Engineer: The target is a RinA family phage transcriptional activator from Anaerovibrio: MRKPADKRIRTVEWVLYNEQVLRVAVEEERERETVDTGKDPTARTAVRHATPIKSLMVEGREILKPEKWLHMLELVHEHIPKGDMKNVLQARYKRREHYRVTCRKLCMSQSKYQNTIRRIREYAQMVAIQEGLIKIVE

The starting binder is a nanobody: EVQLVESGGGQVETGGSLRLSCQASGSISSFYFVAWFRQRPGKEREFVATIFLGFDLTTYGSSVKGRFTISRDNAKSTVYLQMNSLKPEDTAVYYCYASLGGSGSWGQGTQVTVSS

Folding the sequences together gives this model.
């Protein structure tokens, strides 16, 4: 059981599940910044020049450094190698597949599935710490 | 409970090298990862490097990438941090942390002092 004082670890779990929602929110904020600066988006190249977004409200949740959270997701999905861990990552967090379906497809016990999820969460948390998104607490 | 003992700290001049060791009381092959953190004077503990023992991956903090290398020796139950091109800013107490999946253990720390 995670300690209550570690709310940023709960953000790691939310971000794993909500990549698309977060990406859309970041893209919408970038479009608002372009309009607010008076630039003509129809006459310009697709190149964005932007100061890092400090925070966004996404579905009632304040997400600090949202672009770094998207980068964290990139690292997690890129660096976990092909095999059961990658398959579980994609099934749980991209497809939101029920664990019973995933266990059947991968010929995996519920115990092995749960251990695989724990490894994914630990890895994602360490990537978030590496990227300065959360702090390790003792 | 796994016990971790850091060693290899000391004083070294700018540009010098040190190798830190983190020895576990049991086999490290079952760990999820081992990481090094450091605490510089007046600062919070910060990330230095990680080795993920379930797959072949190492990661580094931006301030040490290219200068530090994390590695392991399973036979000696030891994880190493090779620190090259040391700077005064690397002065800190260095801690190893090992994850066993949902829980982890810290070592007691080893002092590294880099003089000008």
């Amino acid at each position: 059981m995670r300690k209550p004082a570690d709310k940023r670890i709960r953000t790691v779990e939310w971000v794993l599940y909500n990549e698309q929602v977060l990406r859309v929110a970041v893209e919408e904020e970038r479009e608002r910044e372009t309009v607010d600066t008076g630039k003509d988006p129809t006459a310009r190249t697709a190149v964005r020049h932007a100061t890092p977004i400090k925070s966004l409200m996404v579905e009632g949740r304040e997400i600090l450094k949202p672009e770094k959270w998207l980068h964290m997701l990139e690292l997690v999905h890129e660096h976990i190698p092909k095999g059961d861990m990658k398959n579980v990552l994609q099934a749980r967090y991209k497809r939101r597949e029920h664990y019973r379906v995933t266990c059947r497809k991968l010929c995996m016990s519920q115990s092995k599935y749960q251990n695989t999820i724990r490894r994914i969460r630990e890895y994602a948390q360490m990537v978030a710490i590496q990227e300065g998104l959360i702090k390790i607490v003792e | 409970e796994v016990q971790l003992v850091e060693s290899g700290g000391g004083q070294v001049e700018t540009g010098g090298s040190l190798r830190l060791s983190c020895q576990a009381s049991g086999s490290i092959s079952s760990f999820y990862f081992v990481a090094w953190f450091r605490q510089r004077p007046g600062k919070e503990r910060e990330f230095v490097a990680t080795i993920f023992l379930g797959f072949d991956l190492t990661t580094y903090g931006s301030s040490v990438k290219g200068r530090f290398t994390i590695s392991r020796d399973n036979a000696k139950s030891t994880v190493y941090l090779q620190m090259n091109s040391l700077k005064p800013e690397d002065t800190a107490v260095y801690y190893c942390y090992a994850s066993l999946g949902g829980s982890g253990s810290w070592g007691q720390g080893t002092q590294v002092t880099v003089s000008s």

With each chain numbered sequentially, where do they meet?

Analyst: Mainly along the target helix bearing Arg118, Arg119, Glu122, Tyr123, Met126 and Gln130, with His79 and Pro81 on one side and the tail around Ile136 on the other. All structures and outcomes here come from computation, not measurement.

Engineer: Take binder Phe55 to Met in CDR2, with Ser99 to Pro in CDR3. What is the predicted effect on binding?

Analyst: None. Met55 keeps the ring's contacts with target Pro81, Met85 and Tyr123 and adds Ile80, while Pro99 gives up serine's hydrogen bond to target Glu122. Either both swaps are tolerated or they offset each other. The starting design remains the incumbent, our best so far.

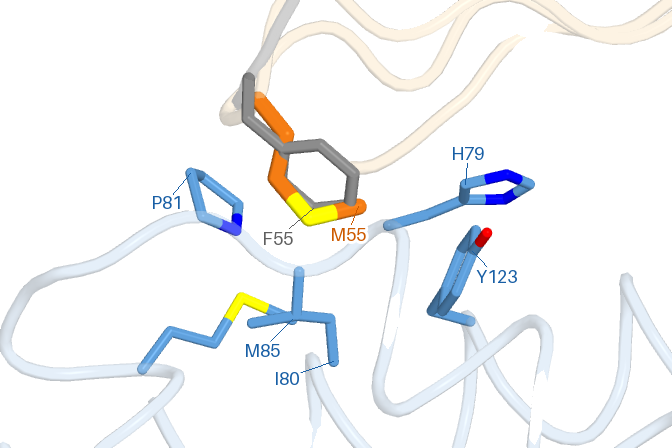
Phe55 to Met near target Pro81, Met85 and Tyr123, with the old side chain gray, the new one orange and target residues blue. These views use one predicted model apiece and draw its polar contacts as dashes; the text counts only contacts that most of the models share.

Engineer: If you tried Phe52 to Pro, Leu57 to Ile and Gly102 to Ser, what would you anticipate?

Analyst: A large predicted decline, with no reliable placement on the target. In the incumbent, Phe52 covers target Tyr123 and Met126, Leu57 meets His79 and Tyr123, and Gly102's backbone hydrogen-bonds to Glu122. Proline removes a ring and constrains CDR2, a plausible cause, though no swap is isolated.

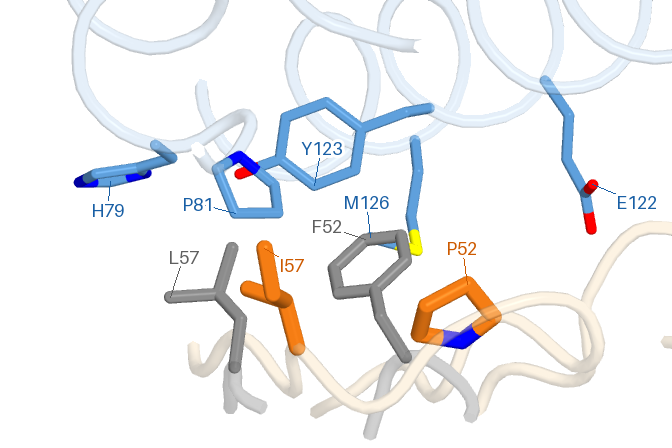
Leu57 to Ile and Phe52 to Pro near target His79, Tyr123 and Met126.

Engineer: Assume Phe33 to Arg in CDR1, with Leu57 to Ile. Is binding predicted to drop?

Analyst: Yes, steeply, again without a dependable pose. Phe33 lies against target Glu122 and Met126. Arginine could pair with the glutamate, but its charge may sit poorly beside methionine. Ile57 appears in both this variant and the previous one, so it could also be responsible.

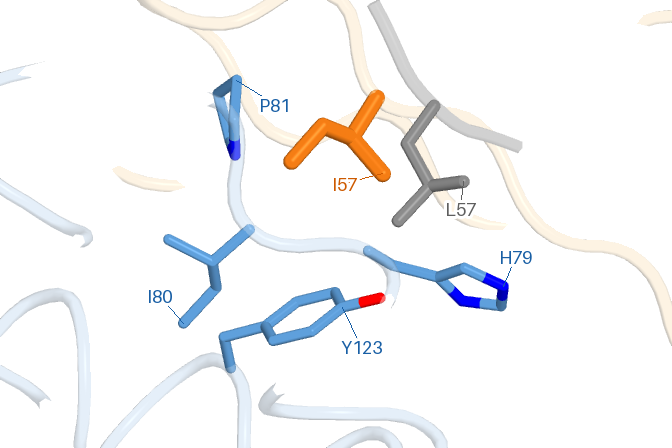
Leu57 to Ile near target His79 and Tyr123.

Engineer: How does a Tyr32 to Glu variant bind compared with the incumbent?

Analyst: About equally, by prediction, so the incumbent stays. In CDR1, Tyr32 rests on target Arg118, Arg119 and Glu122. Glutamate forms a salt bridge with Arg118 but also approaches the like charge of Glu122, so attraction and repulsion may cancel.

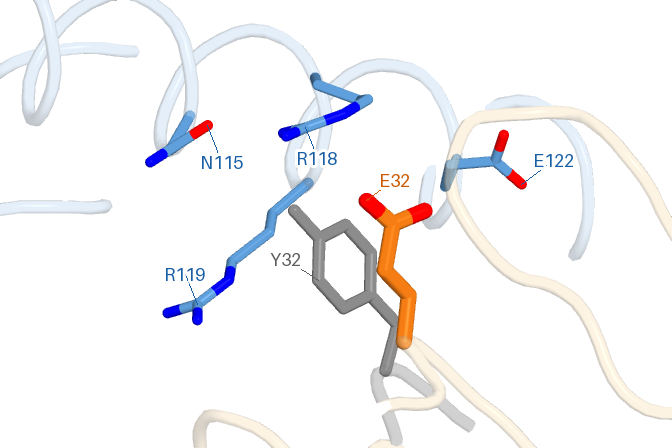
Tyr32 to Glu among target Arg118, Arg119 and Glu122.

Engineer: Give me a verdict on Gly54 to Tyr, Phe55 to Val and Leu57 to Thr, all in CDR2.

Analyst: Unchanged, as modelled, and none is kept. Val55 retains only target Pro81, and Thr57 merely grazes His79 and Tyr123. However, Tyr54 reaches target Met85 and Arg119, where glycine offered almost nothing. The new ring may repay what the smaller residues lose.

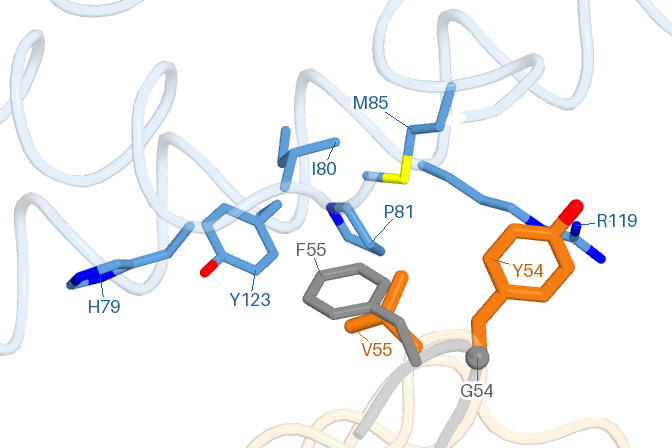
Phe55 to Val and Gly54 to Tyr near target Pro81, Met85 and Arg119.

Engineer: What would you expect from Tyr32 to Arg with Phe52 to Asp?

Analyst: A large predicted decline, with no trustworthy pose. Arg32 would bring positive charge toward target Arg118 and Arg119, while Asp52 would replace a ring over Tyr123 and Met126 with a charge that is costly to bury. Either could explain it.

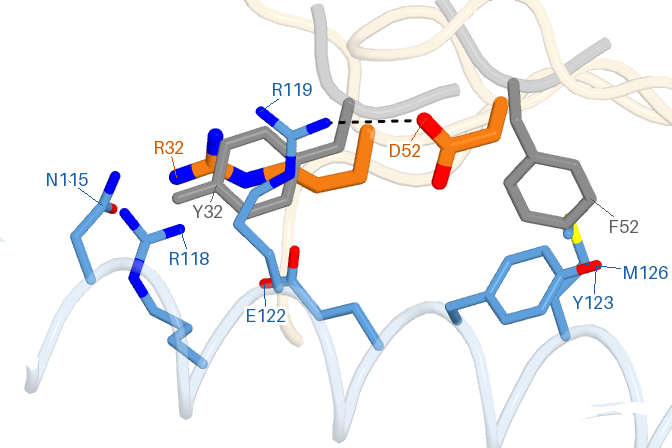
Tyr32 to Arg and Phe52 to Asp near target Arg118, Arg119, Tyr123 and Met126.

Engineer: Suppose Tyr32 to Val and Phe52 to Tyr. Is binding predicted to fall?

Analyst: No, it's predicted to rise, and this becomes the incumbent. Val32 keeps only target Glu122, while Tyr52 preserves the aromatic packing on Tyr123 and Met126. Farther away, binder Arg45 gains a salt bridge to target Glu138, and binder Trp106 hydrogen-bonds to the target's Val137 backbone. Those tail contacts may contribute, but neither swap can be credited alone.

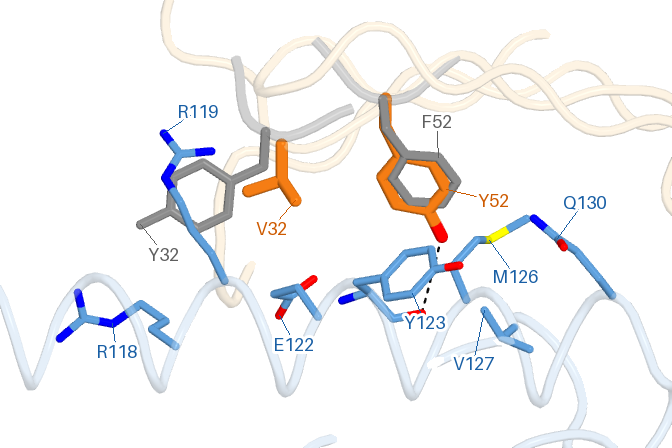
Tyr32 to Val and Phe52 to Tyr near target Glu122, Tyr123 and Met126.

Engineer: How does Tyr97 to Val, in CDR3, compare with that incumbent?

Analyst: It is predicted to bind about as well, and isn't adopted. Valine loses the ring's contact with target Ile136, and binder Ser99 and Gly102 lose their hydrogen bonds to Glu122, while small packing gains appear along the helix. Tyr97 seems dispensable, perhaps because binder Phe37 and Trp106 also cover Ile136.

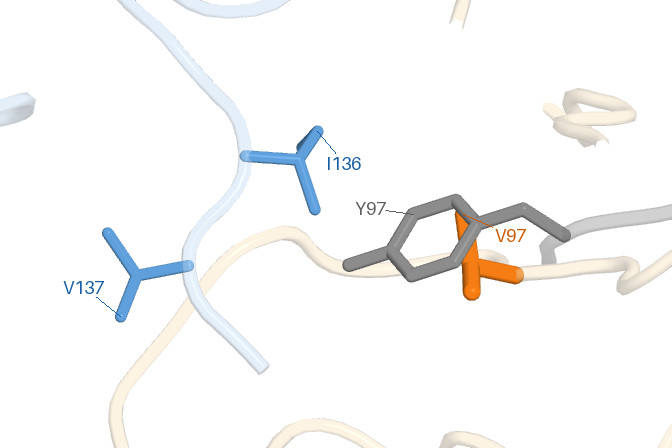
Tyr97 to Val beside target Ile136 and Val137.

Engineer: What is predicted for Ala35 to Thr in CDR1?

Analyst: Decline. Alanine just brushes target Met126, and threonine makes no lasting contact. Binder Phe47 also loses Met126, and Trp106 loses its hydrogen bond to target Val137. A branched, polar side chain may disturb the neighboring packing.

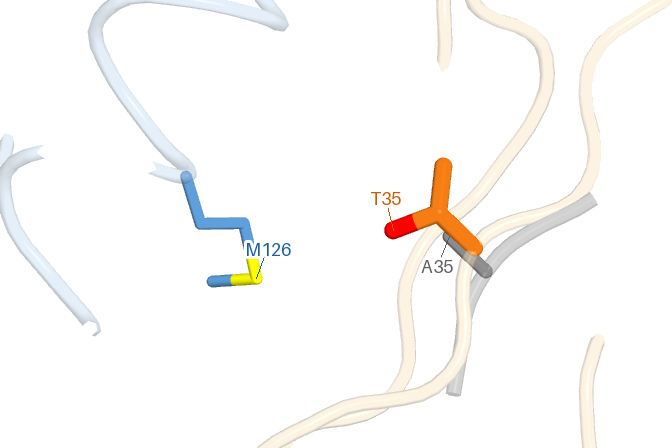
Ala35 to Thr beside target Met126.

Engineer: If you tried Val32 to Tyr, with Gly101 to Ser and Gly104 to Tyr in CDR3, what would you anticipate?

Analyst: A predicted improvement, and all three carry forward. The restored Tyr32 extends beyond target Glu122 to Arg118 and Arg119 and hydrogen-bonds to Asn115. Ser101 only skims target Asn115 and Arg118, and Tyr104 skims Arg2 and Glu138. Binder Arg45's salt bridge and Gly102's hydrogen bond disappear. Tyr32 makes the clearest new contacts, but its share of the gain is unknown.

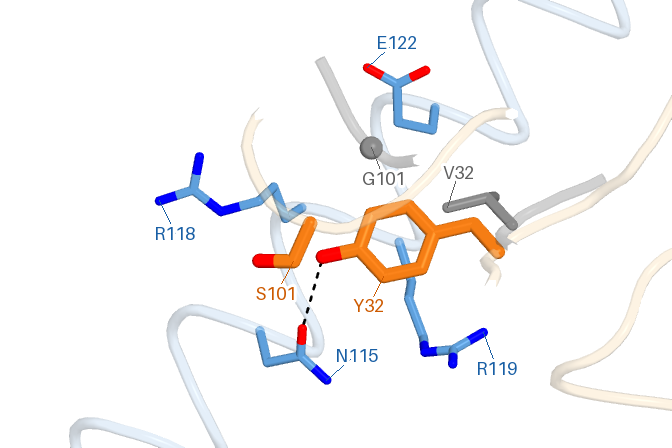
Val32 to Tyr and Gly101 to Ser near target Asn115, Arg118, Arg119 and Glu122.

Engineer: Assume Ala35 to Ile. Is binding predicted to weaken?

Analyst: Yes, sharply. Isoleucine reaches target Met126 and Gln130, but the nanobody shifts, and its Tyr32 loses Asn115, Arg118 and Arg119. Taken with the threonine result, this suggests the position has little room for a branched side chain, polar or not.

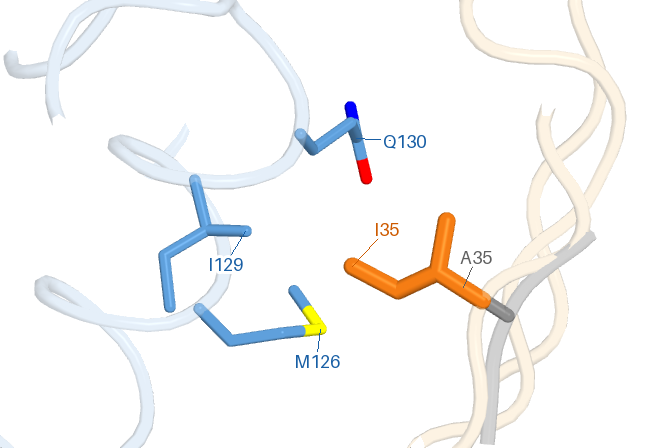
Ala35 to Ile near target Met126, Ile129 and Gln130, with the earlier binder superimposed on the variant's pose.

Engineer: How does a variant with Ser99 to Tyr and Gly102 to Pro compare with the incumbent?

Analyst: It is predicted to bind far more weakly. Tyr99 still hydrogen-bonds to target Glu122 and also packs against it. Pro102 loses glycine's faint touch on target Arg118, and binder Phe33 leaves Glu122. These modest changes don't explain so large a drop; crowding or strain in CDR3 is possible.

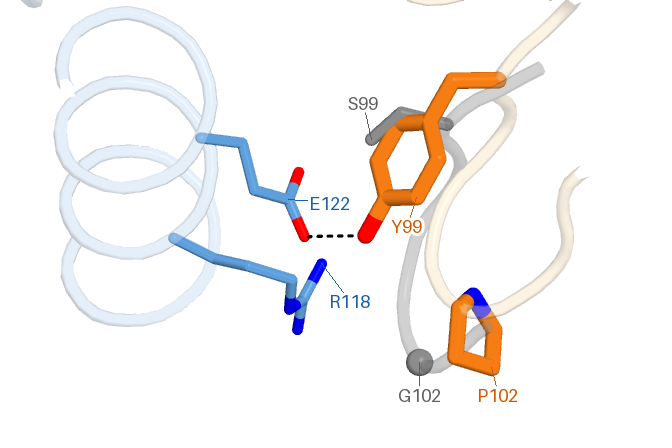
Ser99 to Tyr and Gly102 to Pro near target Arg118 and Glu122.

Engineer: A verdict on the predicted binding with Ser30 to Phe, Thr50 to Glu and Gly54 to Arg?

Analyst: Collapse. No credible pose emerges. In the incumbent, Ser30 and Gly54 lie at the edge of target Arg119, and Thr50 at the edge of Met126. Arg54 could face a like charge and Glu50 a nonpolar surface, while Phe30 adds bulk. Their effects can't be separated.

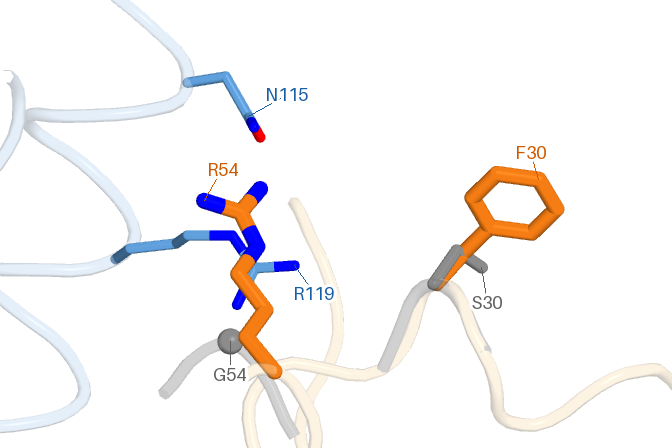
Gly54 to Arg and Ser30 to Phe near target Asn115 and Arg119, with the variant overlaid on the incumbent's pose.

Engineer: What outcome would you expect for Tyr32 to Trp with Phe55 to Ser?

Analyst: A large predicted decline. Trp32 still covers target Arg118, Arg119 and Glu122 but lacks the hydrogen bond to Asn115. Ser55 abandons target Pro81, Met85 and Tyr123, and binder Leu57 loses Tyr123 too. Uncovering that patch is a likely cost, since the tolerated Met55 and Val55 variants both kept some cover there, though tryptophan may share the blame.

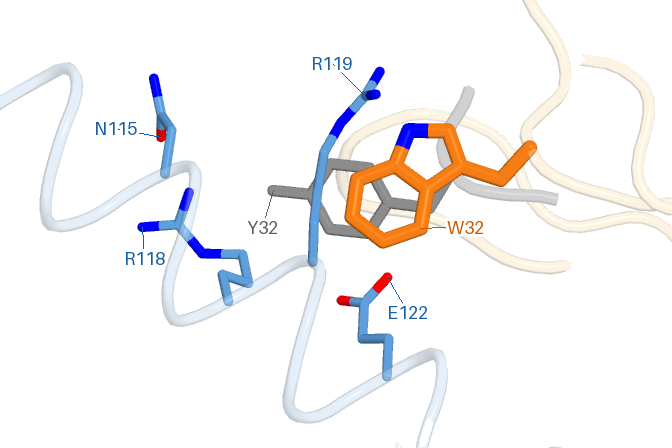
Tyr32 to Trp near target Asn115, Arg118, Arg119 and Glu122.

Engineer: Suppose Leu57 to Trp. Is binding predicted to drop?

Analyst: No, it's predicted to rise, and the swap is kept. Leucine touched target His79 and Tyr123; tryptophan keeps His79 and reaches Leu75 and Val127. Binder Tyr52 gains contact with target Met126 and Val127, while Tyr32 trades Asn115 and Arg118 for Tyr123. The broad ring probably fills this nonpolar patch more fully.

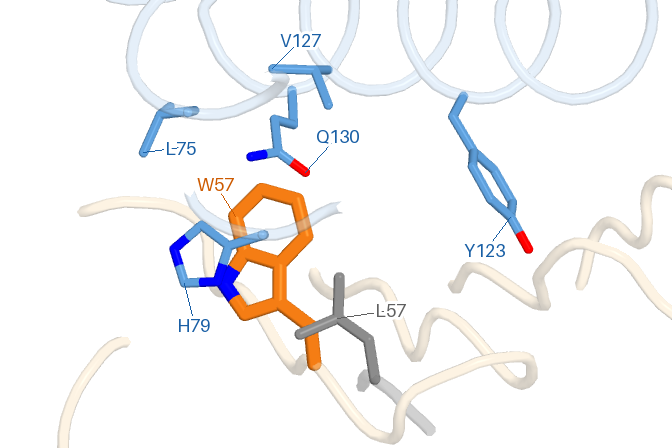
Leu57 to Trp near target Leu75, His79, Tyr123 and Val127.

Engineer: Which design is best overall?

Analyst: That one, carrying Phe52 to Tyr, Leu57 to Trp, Gly101 to Ser and Gly104 to Tyr. Its modelled interface is confident, and it is predicted to bind far better than the start: EVQLVESGGGQVETGGSLRLSCQASGSISSFYFVAWFRQRPGKEREFVATIYLGFDWTTYGSSVKGRFTISRDNAKSTVYLQMNSLKPEDTAVYYCYASLSGSYSWGQGTQVTVSS

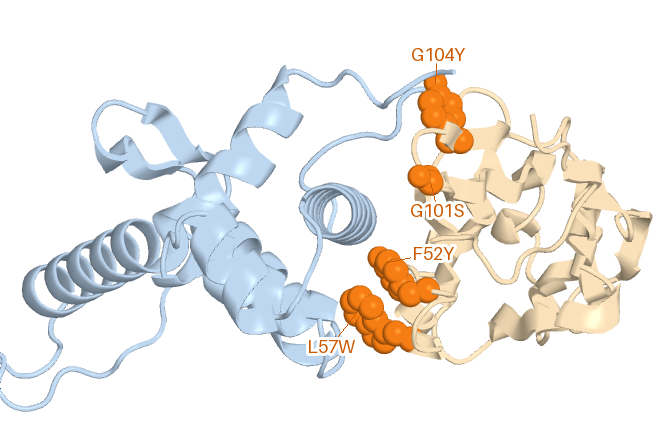
The final complex, with the target pale blue, the binder pale orange and side chains that differ from the start as orange spheres.

Engineer: What does this target want from a binder?

Analyst: The predictions favor a largely aromatic surface around target Met126 and Tyr123, supplied by binder Phe33, Phe37, Phe47 and Tyr52. They favor tryptophan at binder position 57, against target Leu75, His79 and Val127, and a nonpolar residue at 55, against Pro81. Tyrosine suits position 32, beside target Arg119 and Glu122, though that position tolerates alternatives.

Around this core, binder Tyr52 and Thr59 hydrogen-bond to target Gln130, and Ser99 to Glu122. Binder Glu44, Arg45 and Trp106 hold the target's tail from Lys135 to Glu138.

Keep binder position 35 small. On weaker evidence from combined swaps, avoid charges beside target Met126, arginines facing its Arg118 and Arg119, proline at binder positions 52 or 102, and isoleucine at 57.